Q: What is the starting design, and how does it sit on its target, an IrrE N-terminal-like domain-containing protein from a prokaryotic dsDNA virus?

Target: MKQLYHWEIQSIIDSYDLESIYFITDSSRLKGQYIAEDDAIILNPKQTKKEFTLSLLHEICHALDCKKLGVTKYLKKYNQASQIALHNGLDFYNDNKWEIRAEKFAHREYKLLKFNKKEK

Starting binder: MSDEEEEEALREAFREILRAARRIDKEIRELAKRPTREDLERLTRKVEALERDMERAGRRFPANPDMREFVAYVKRRLRRLLRRFAERLAAQ

Predicted complex (target, then binder):
């Protein structure tokens, strides 16, 4: 299945006012990753177009949260959420509230992208 | 060199380019608030130096399509920022 073109990725990022962000494709095992210290999104291009778009939107949510809080505070709160999940006997990633928030954001925004595409 | 060492070298090259690009990017945007010809010339030399570093990275990892695409992306982005800087300078 054909991946998003580079201009499509940039267009989506631009719609969220994230002008400082850079993106890298990496065929590693991670679907996507946001690196707060570098304000960069890493995406695995070996995903379906839908999966890749959802991964992009997931990482955009982290970037927006980091932009709002600042790098130091974002990392502190993210790490605290991981520790809370571990303390409760849960998964430090999948049960981290910031990851749950990002996944919900991705699905909501994906529906909005599909809606806007149909109106054009 | 082992496969693990090659992968580490590739990731390090990505990080080095990313961080250098971001430093130049930030400097262009900050100085664009009050652009001068001296700053445009200096920033252009910084972009050219990074482009040479990226050419070397491309030669070290010639078969890596992610590196190739990233290098092209960084070049386009920084050159666009320089053009916008020059346009602001001319409009003063």
């Amino acid at each position: 299945m054909k991946q998003l073109y580079h201009w499509e990725i940039q267009s989506i990022i631009d719609s969220y006012d994230l002008e400082s962000i850079y993106f890298i494709t990496d065929s590693s095992r991670l679907k996507g990753q946001y690196i707060a210290e570098d304000d960069a999104i890493i995406l695995n291009p070996k995903q379906t177009k839908k999966e890749f778009t959802l991964s992009l939107l997931h990482e955009i949510c982290h970037a927006l949260d980091c932009k709002k809080l600042g790098v130091t505070k974002y990392l502190k709160k993210y790490n605290q959420a991981s520790q809370i999940a571990l303390h409760n006997g849960l998964d430090f990633y999948n049960d981290n509230k910031w990851e749950i928030r990002a996944e919900k954001f991705a699905h909501r925004e994906y529906k909005l992208l599909k809606f806007n595409k149909k109106e054009k | 060199m082992s496969d693990e060492e090659e992968e580490e070298a590739l990731r390090e090259a990505f990080r080095e380019i990313l961080r250098a690009a971001r430093r130049i990017d930030k400097e262009i945007r900050e100085l664009a608030k009050r652009p001068t010809r001296e700053d445009l010339e200096r920033l252009t030399r910084k972009v050219e130096a990074l482009e040479r570093d990226m050419e070397r990275a491309g030669r070290r990892f010639p078969a890596n399509p992610d590196m190739r695409e990233f290098v092209a992306y960084v070049k386009r982005r920084l050159r666009r920022l320089l053009r916008r800087f020059a346009e602001r300078l001319a409009a003063q």

A: The binder is a 92-residue minibinder whose first and third helices lie against the target's Tyr22, Phe23, Ile24 and their surroundings. Binder Phe14, Leu18, Phe70 and Tyr73 supply hydrophobic packing, while Arg19 forms a salt bridge with target Asp38. Every structure and binding effect discussed here is computed, not measured.

Q: The first round is R22K. In helix 1, binder Arg22 rests on target Tyr22 and Asp38 and hydrogen-bonds to the backbone of Ser20 and Asp38. What happens?

A: The predicted effect is positive, and this becomes the baseline. Lys22 keeps those bonds, adds one to target Asp39's backbone, and packs on Asp39 instead of Asp38. Its compact amine may fit better among these backbone oxygens.

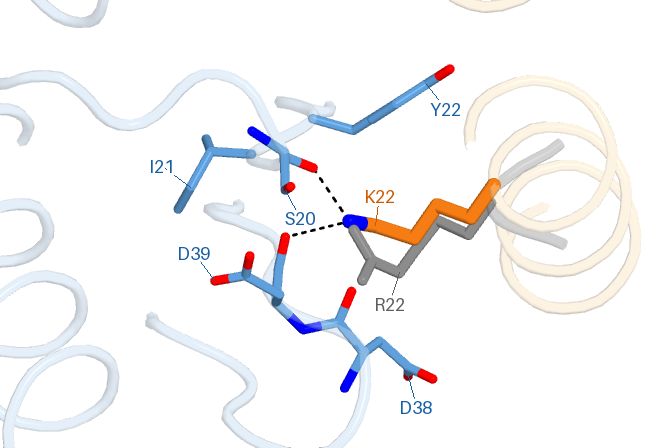
R22K near target Ser20, Tyr22, Asp38 and Asp39, with the old side chain gray, the new one orange and target residues blue. The close-ups each come from a single predicted structure, whose polar contacts are dashed; some don't hold up in repeat predictions, and the text doesn't count them.

Q: Next is R11L/R15L/R77K. Binder Arg11 sits near target Arg29, Arg15 grazes target Asp38, and Arg77, in helix 3, hydrogen-bonds to target Tyr22 and the backbone of Glu19 and Ile21.

A: This is superior by the score, so all three mutations carry forward. Leu11 packs on target Arg29, Leu15 on target Ile35, and Lys77 bonds to target Gln10 and Ile21's backbone. Relieved charge repulsion and added hydrophobic contact are plausible reasons, though no single mutation can be credited.

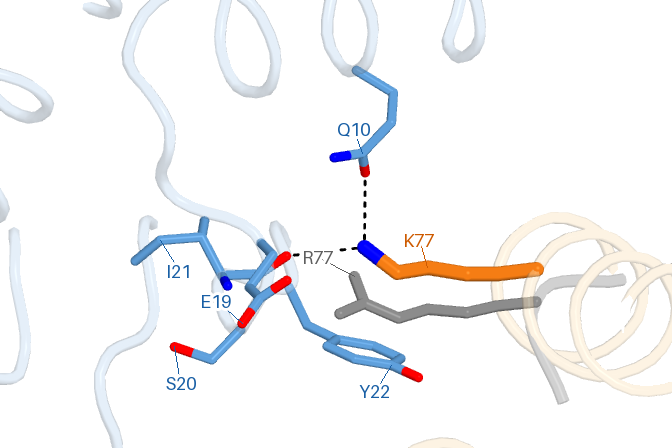
R77K beside target Gln10, Glu19, Ile21 and Tyr22.

Q: What about L18R/Y73R? Binder Leu18 touches target Tyr22, Ile24 and Ala40. Binder Tyr73 lies against target His6, Tyr22 and Phe23, hydrogen-bonding to Gln10 and Phe23's backbone.

A: The predicted effect is strongly negative, and no reliable binding arrangement emerges. Placing charges against a largely hydrophobic surface is probably costly, but either arginine could be responsible.

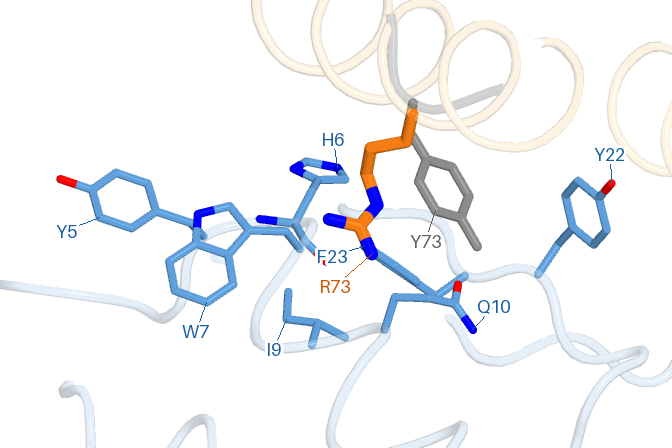
Y73R, overlaid on the baseline's pose, near target His6, Gln10, Tyr22 and Phe23.

Q: And E7S/E8D/R19E, in helix 1? Binder Glu7 touches target Ser28, while Glu8 and Arg19 form salt bridges with target Arg29 and Asp38, respectively.

A: By the score, it is far inferior. Ser7 hydrogen-bonds to target Ser28 and Asp8 keeps its salt bridge, but Glu19 finds no lasting partner. Reversing the charge facing target Asp38 is the likeliest cause, though it isn't tested alone.

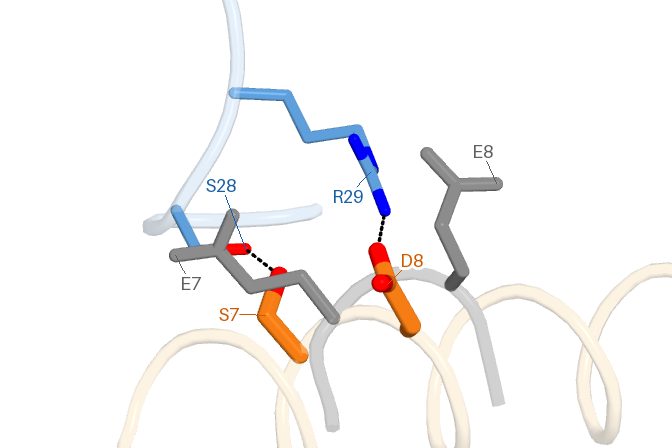
E7S/E8D beside target Ser28 and Arg29.

Q: D66E/F70Q/K77Y changes helix 3. Binder Asp66 lies on target Thr25 and Asp26 and hydrogen-bonds to Ser27. Binder Phe70 covers target Ile24, and Lys77 contacts target Gln10, Ile21 and Tyr22. How does it fare?

A: It has a large negative predicted effect, and the binder's placement becomes uncertain. Three interface positions change together, so the loss could reflect weaker hydrophobic packing, disrupted hydrogen bonds or both.

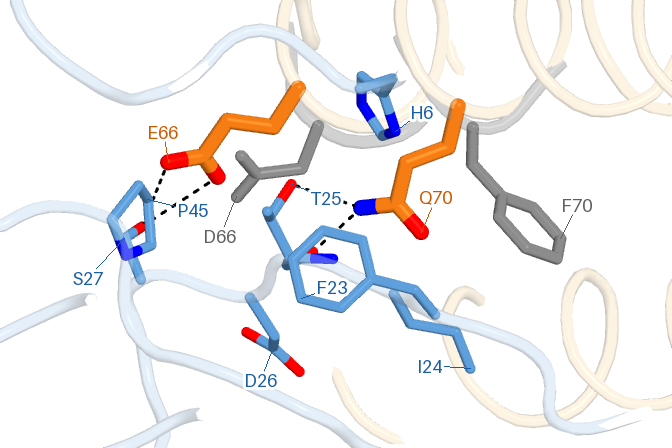
D66E/F70Q near target Ile24, Thr25, Asp26 and Ser27.

Q: What does L18A/P65E do? Binder Leu18 sits against target Tyr22, Ile24 and Ala40, while Pro65, in helix 3, has no regular target contact.

A: The pair is superior by the score and becomes the baseline. Ala18 only brushes target Tyr22 and Ile24, and Glu65 has no lasting partner. Binder Lys22 trades its backbone bonds to target Ser20 and Asp38 for a salt bridge with Asp39. The smaller alanine may let the helix settle differently, or replacing proline may help helix 3.

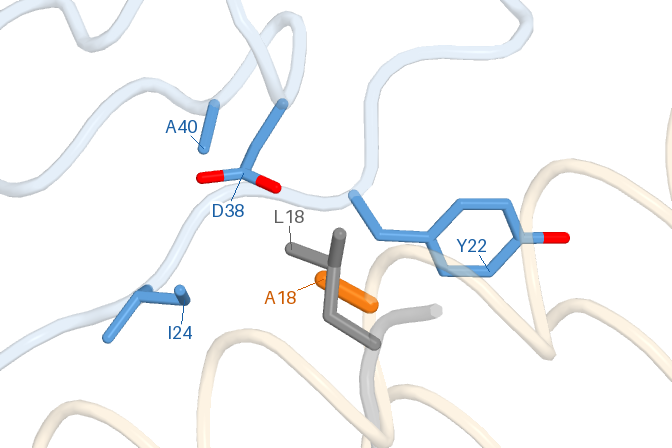
L18A near target Tyr22, Ile24, Asp38 and Ala40.

Q: Then comes Y73W. Binder Tyr73 packs against target His6, Tyr22 and Phe23, with hydrogen bonds to Gln10 and Phe23's backbone.

A: Here the predicted effect is negative. Trp73 touches target His6, Trp7, Gln10 and Phe23, but loses both hydrogen bonds and the Tyr22 contact. A larger ring apparently cannot make up for a well-placed hydroxyl.

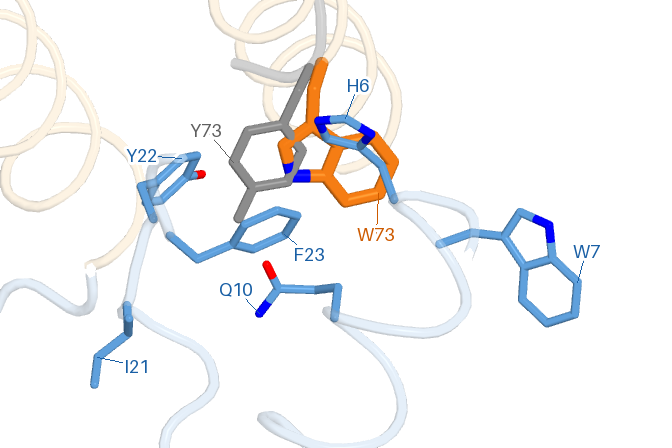
Y73W among target His6, Trp7, Gln10, Tyr22 and Phe23.

Q: How about F14L/R29N/L81P? Binder Phe14 lies on target Ile24 and Asp26, binder Arg29 touches target Glu19, and binder Leu81 skims target Tyr22.

A: The variant is much inferior by the score. Leu14 retains only target Ile24, while Asn29 and Pro81 have no stable contacts. Proline may distort helix 3, since it cannot donate a backbone hydrogen bond, but the other mutations could also contribute.

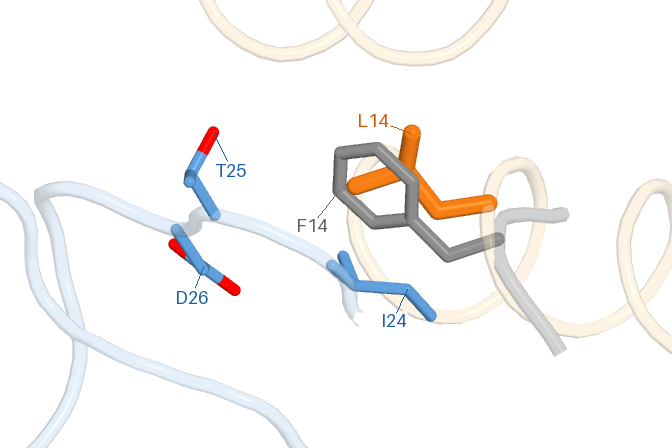
F14L beside target Ile24, Thr25 and Asp26.

Q: And F14Q/K22R? Binder Phe14 contacts target Ile24 and Asp26, and Lys22 has its salt bridge with target Asp39.

A: The predicted effect is neutral, so the baseline stays. Gln14 still packs on target Ile24, and Arg22 touches target Ser20 and Asp39 without the salt bridge. Binder Leu11 and Leu15 gain contacts with target Ile42 and Ile24, respectively, which may offset the losses.

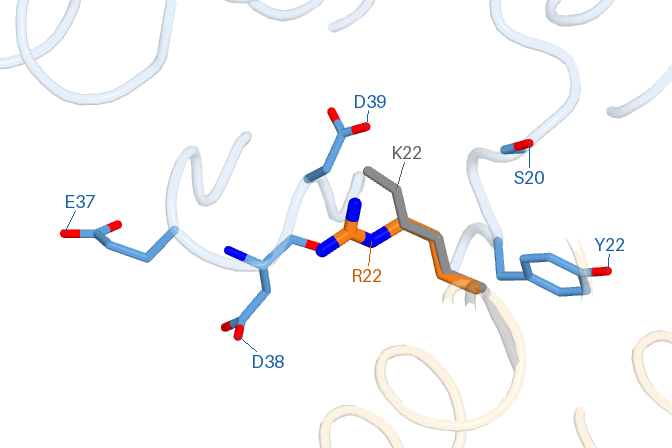
K22R near target Ser20, Tyr22, Asp38 and Asp39.

Q: The next round is K26R/F70Y/Y73F. Binder Lys26 hardly reaches target Ser20, Phe70 packs on target Phe23 and Ile24, and Tyr73 bonds to target Gln10 and Phe23's backbone.

A: It comes out inferior by the score. Arg26 remains marginal, and Tyr70 gains a bond to target Tyr22's backbone. Phe73 keeps the ring packing but cannot make tyrosine's hydrogen bonds. That echoes Y73W, although burying a new hydroxyl at binder position 70 might also cost something.

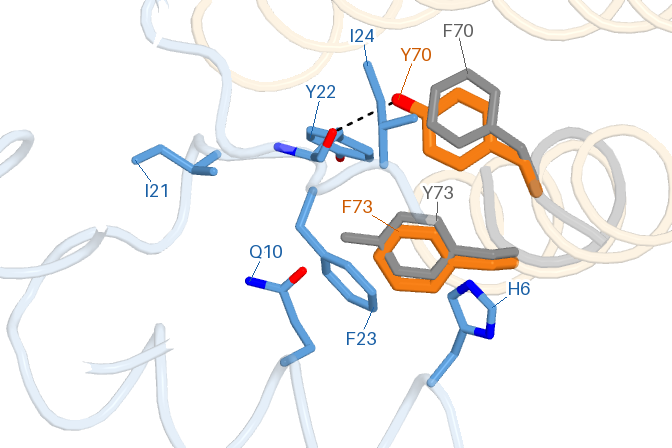
F70Y/Y73F near target His6, Gln10, Tyr22, Phe23 and Ile24.

Q: What of D66L? Binder Asp66 touches target Thr25, sits near the like-charged Asp26, and hydrogen-bonds to both the side chain and backbone of Ser27.

A: The mutation's predicted effect is negative. Leu66 packs on target Thr25 and Pro45 but cannot bond to Ser27. Those polar contacts seem to be worth more than removing the charge repulsion.

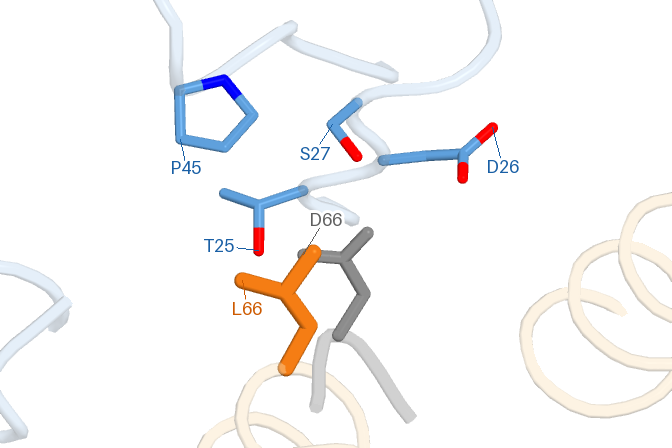
D66L near target Thr25, Asp26, Ser27 and Pro45.

Q: And E8Q/D66N/E69A? Binder Asp66 bonds to target Ser27, while Glu8 and Glu69 only graze target Arg29 and His6, respectively.

A: By the score, it is about level, and the baseline stands. Asn66 hydrogen-bonds to target Thr25 and Ser27, Gln8 loses its faint contact, and Ala69 stays peripheral. This suggests binder position 66 needs a small hydrogen-bonding group more than a charge.

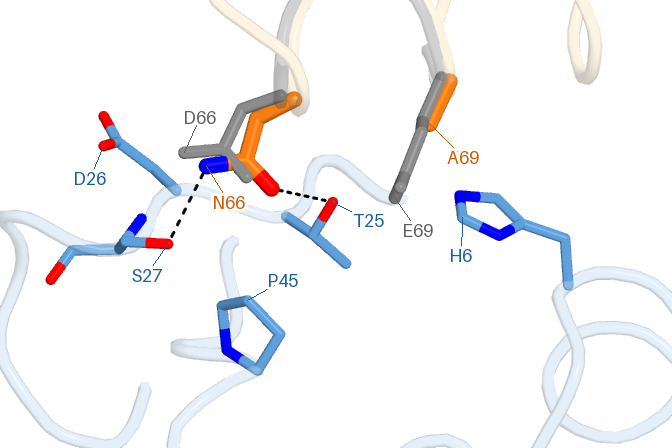
D66N/E69A near target His6, Thr25, Asp26 and Ser27.

Q: What happens with K22R/N64D? Binder Lys22 pairs with target Asp39, and binder Asn64, in a loop, has no consistent target contact.

A: A negative effect is predicted. Arg22 keeps the salt bridge and also touches target Ser20, while Asp64 has no lasting partner. Binder Leu78 loses contact with target Tyr22, but the contacts offer no clear explanation.

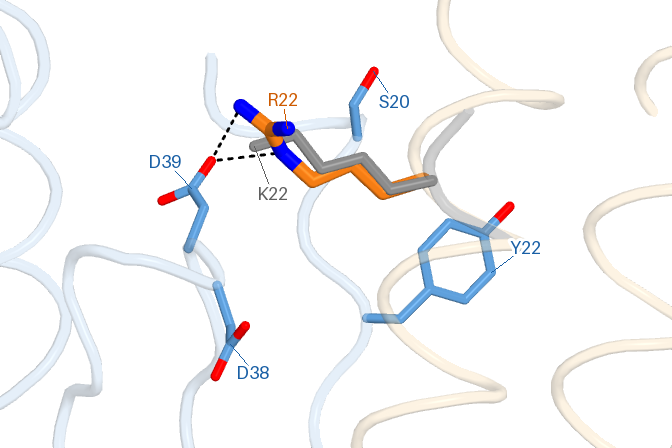
K22R beside target Ser20, Tyr22, Asp38 and Asp39.

Q: Now F14H/A21S. Binder Phe14 rests on target Ile24 and Asp26, and binder Ala21 on target Tyr22.

A: These mutations leave the design far inferior by the score. His14 touches only target Ile24. Ser21 gains a hydrogen bond to target Tyr22, but binder Lys22 loses its salt bridge. Both replacements are more polar and may suit this hydrophobic patch poorly, though glutamine's tolerance at position 14 argues against polarity alone.

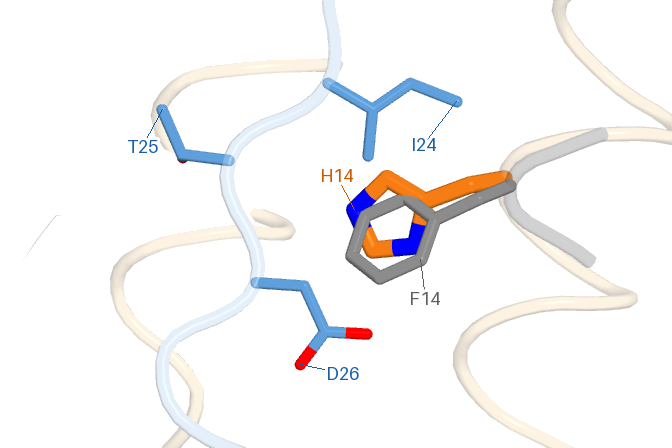
F14H beside target Ile24, Thr25 and Asp26.

Q: What about K22R alone, replacing the binder lysine that pairs with target Asp39?

A: The score is essentially unchanged, and lysine stays. Arg22 keeps the salt bridge and adds contact with target Ser20. Either positive residue seems to serve in this baseline, unlike in the starting design. That points to N64D as the likely liability in K22R/N64D, and suggests F14Q is itself roughly neutral.

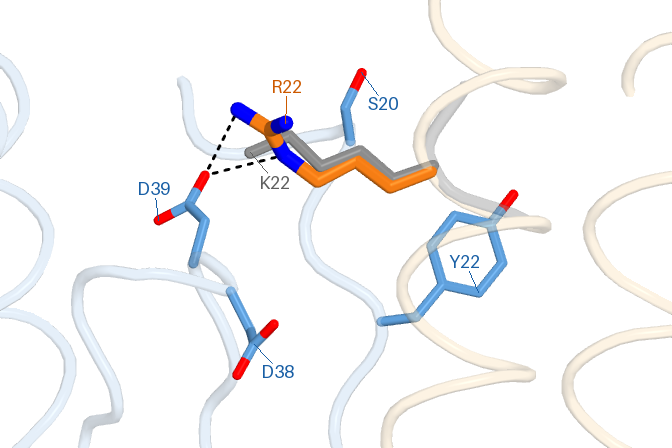
K22R with target Ser20, Tyr22, Asp38 and Asp39.

Q: How does D66Y/L81M fare? Binder Asp66 hydrogen-bonds to target Ser27, and binder Leu81 lightly touches target Tyr22.

A: Its predicted effect is sharply negative. Tyr66 lies against target Thr25, Ser27 and Pro45 without the hydrogen bonds, while Met81 remains marginal. As with D66L, a bulkier side chain probably fails to replace aspartate's polar contacts, though methionine's share is unknown.

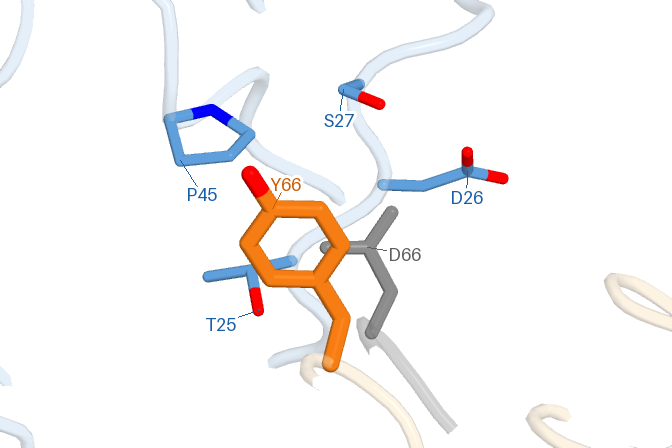
D66Y near target Thr25, Asp26, Ser27 and Pro45.

Q: And F14I, where the binder's phenylalanine covers target Ile24 and Asp26?

A: Isoleucine is far inferior by the score. It retains only target Ile24, and binder Asp25 loses its hold on target Ser20. Gln14 also misses target Asp26 yet is tolerated, so that lost contact cannot explain everything. Isoleucine's branching near the backbone may fit this helical position badly.

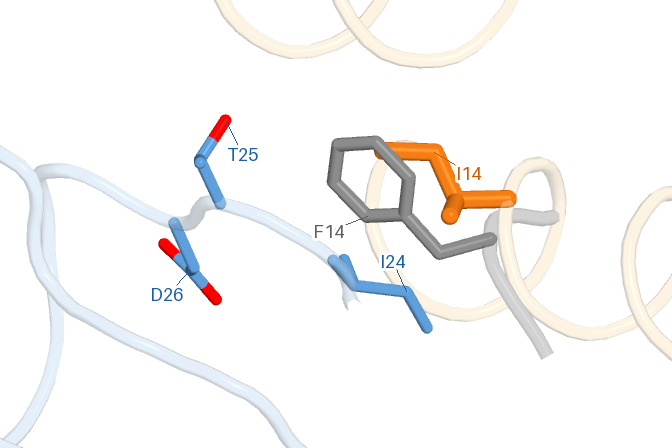
F14I beside target Ile24, Thr25 and Asp26.

Q: Which design is best overall?

A: The baseline from round six, carrying R11L/R15L/L18A/R22K/P65E/R77K. It is far superior to the start by the score, and its interface is predicted with confidence.

Final binder: MSDEEEEEALLEAFLEIARAAKRIDKEIRELAKRPTREDLERLTRKVEALERDMERAGRRFPANEDMREFVAYVKRKLRRLLRRFAERLAAQ

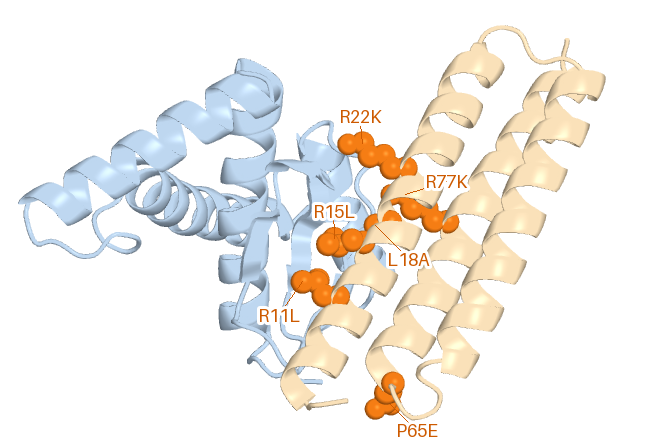
The whole final complex, with the target pale blue, the binder pale orange and side chains that differ from the start as orange spheres.

Q: What does this target want from a binder?

A: The predictions favor hydrophobic cover over target Tyr22, Phe23 and Ile24, supplied by binder Phe14, Ala21, Phe70, Val74 and Leu78, with Leu15 on target Ile35. Binder position 73 does best as tyrosine, which combines ring packing with hydrogen bonds. Position 18 can be as small as alanine.

Around that core, they favor positive residues at binder positions 19 and 22, facing target Asp38 and Asp39. Binder Lys77 bonds to target Gln10 and nearby backbone, and binder Asp25 to target Ser20 and Tyr22. Binder position 66 suits aspartate or asparagine, bonding to target Ser27.

The clearest things to avoid in the binder are isoleucine at 14, leucine at 66 and tryptophan at 73. Combined mutations also caution against arginine in the hydrophobic patch, tyrosine at 66, acidic residues at 19 or 64, and proline within helix 3 at 81.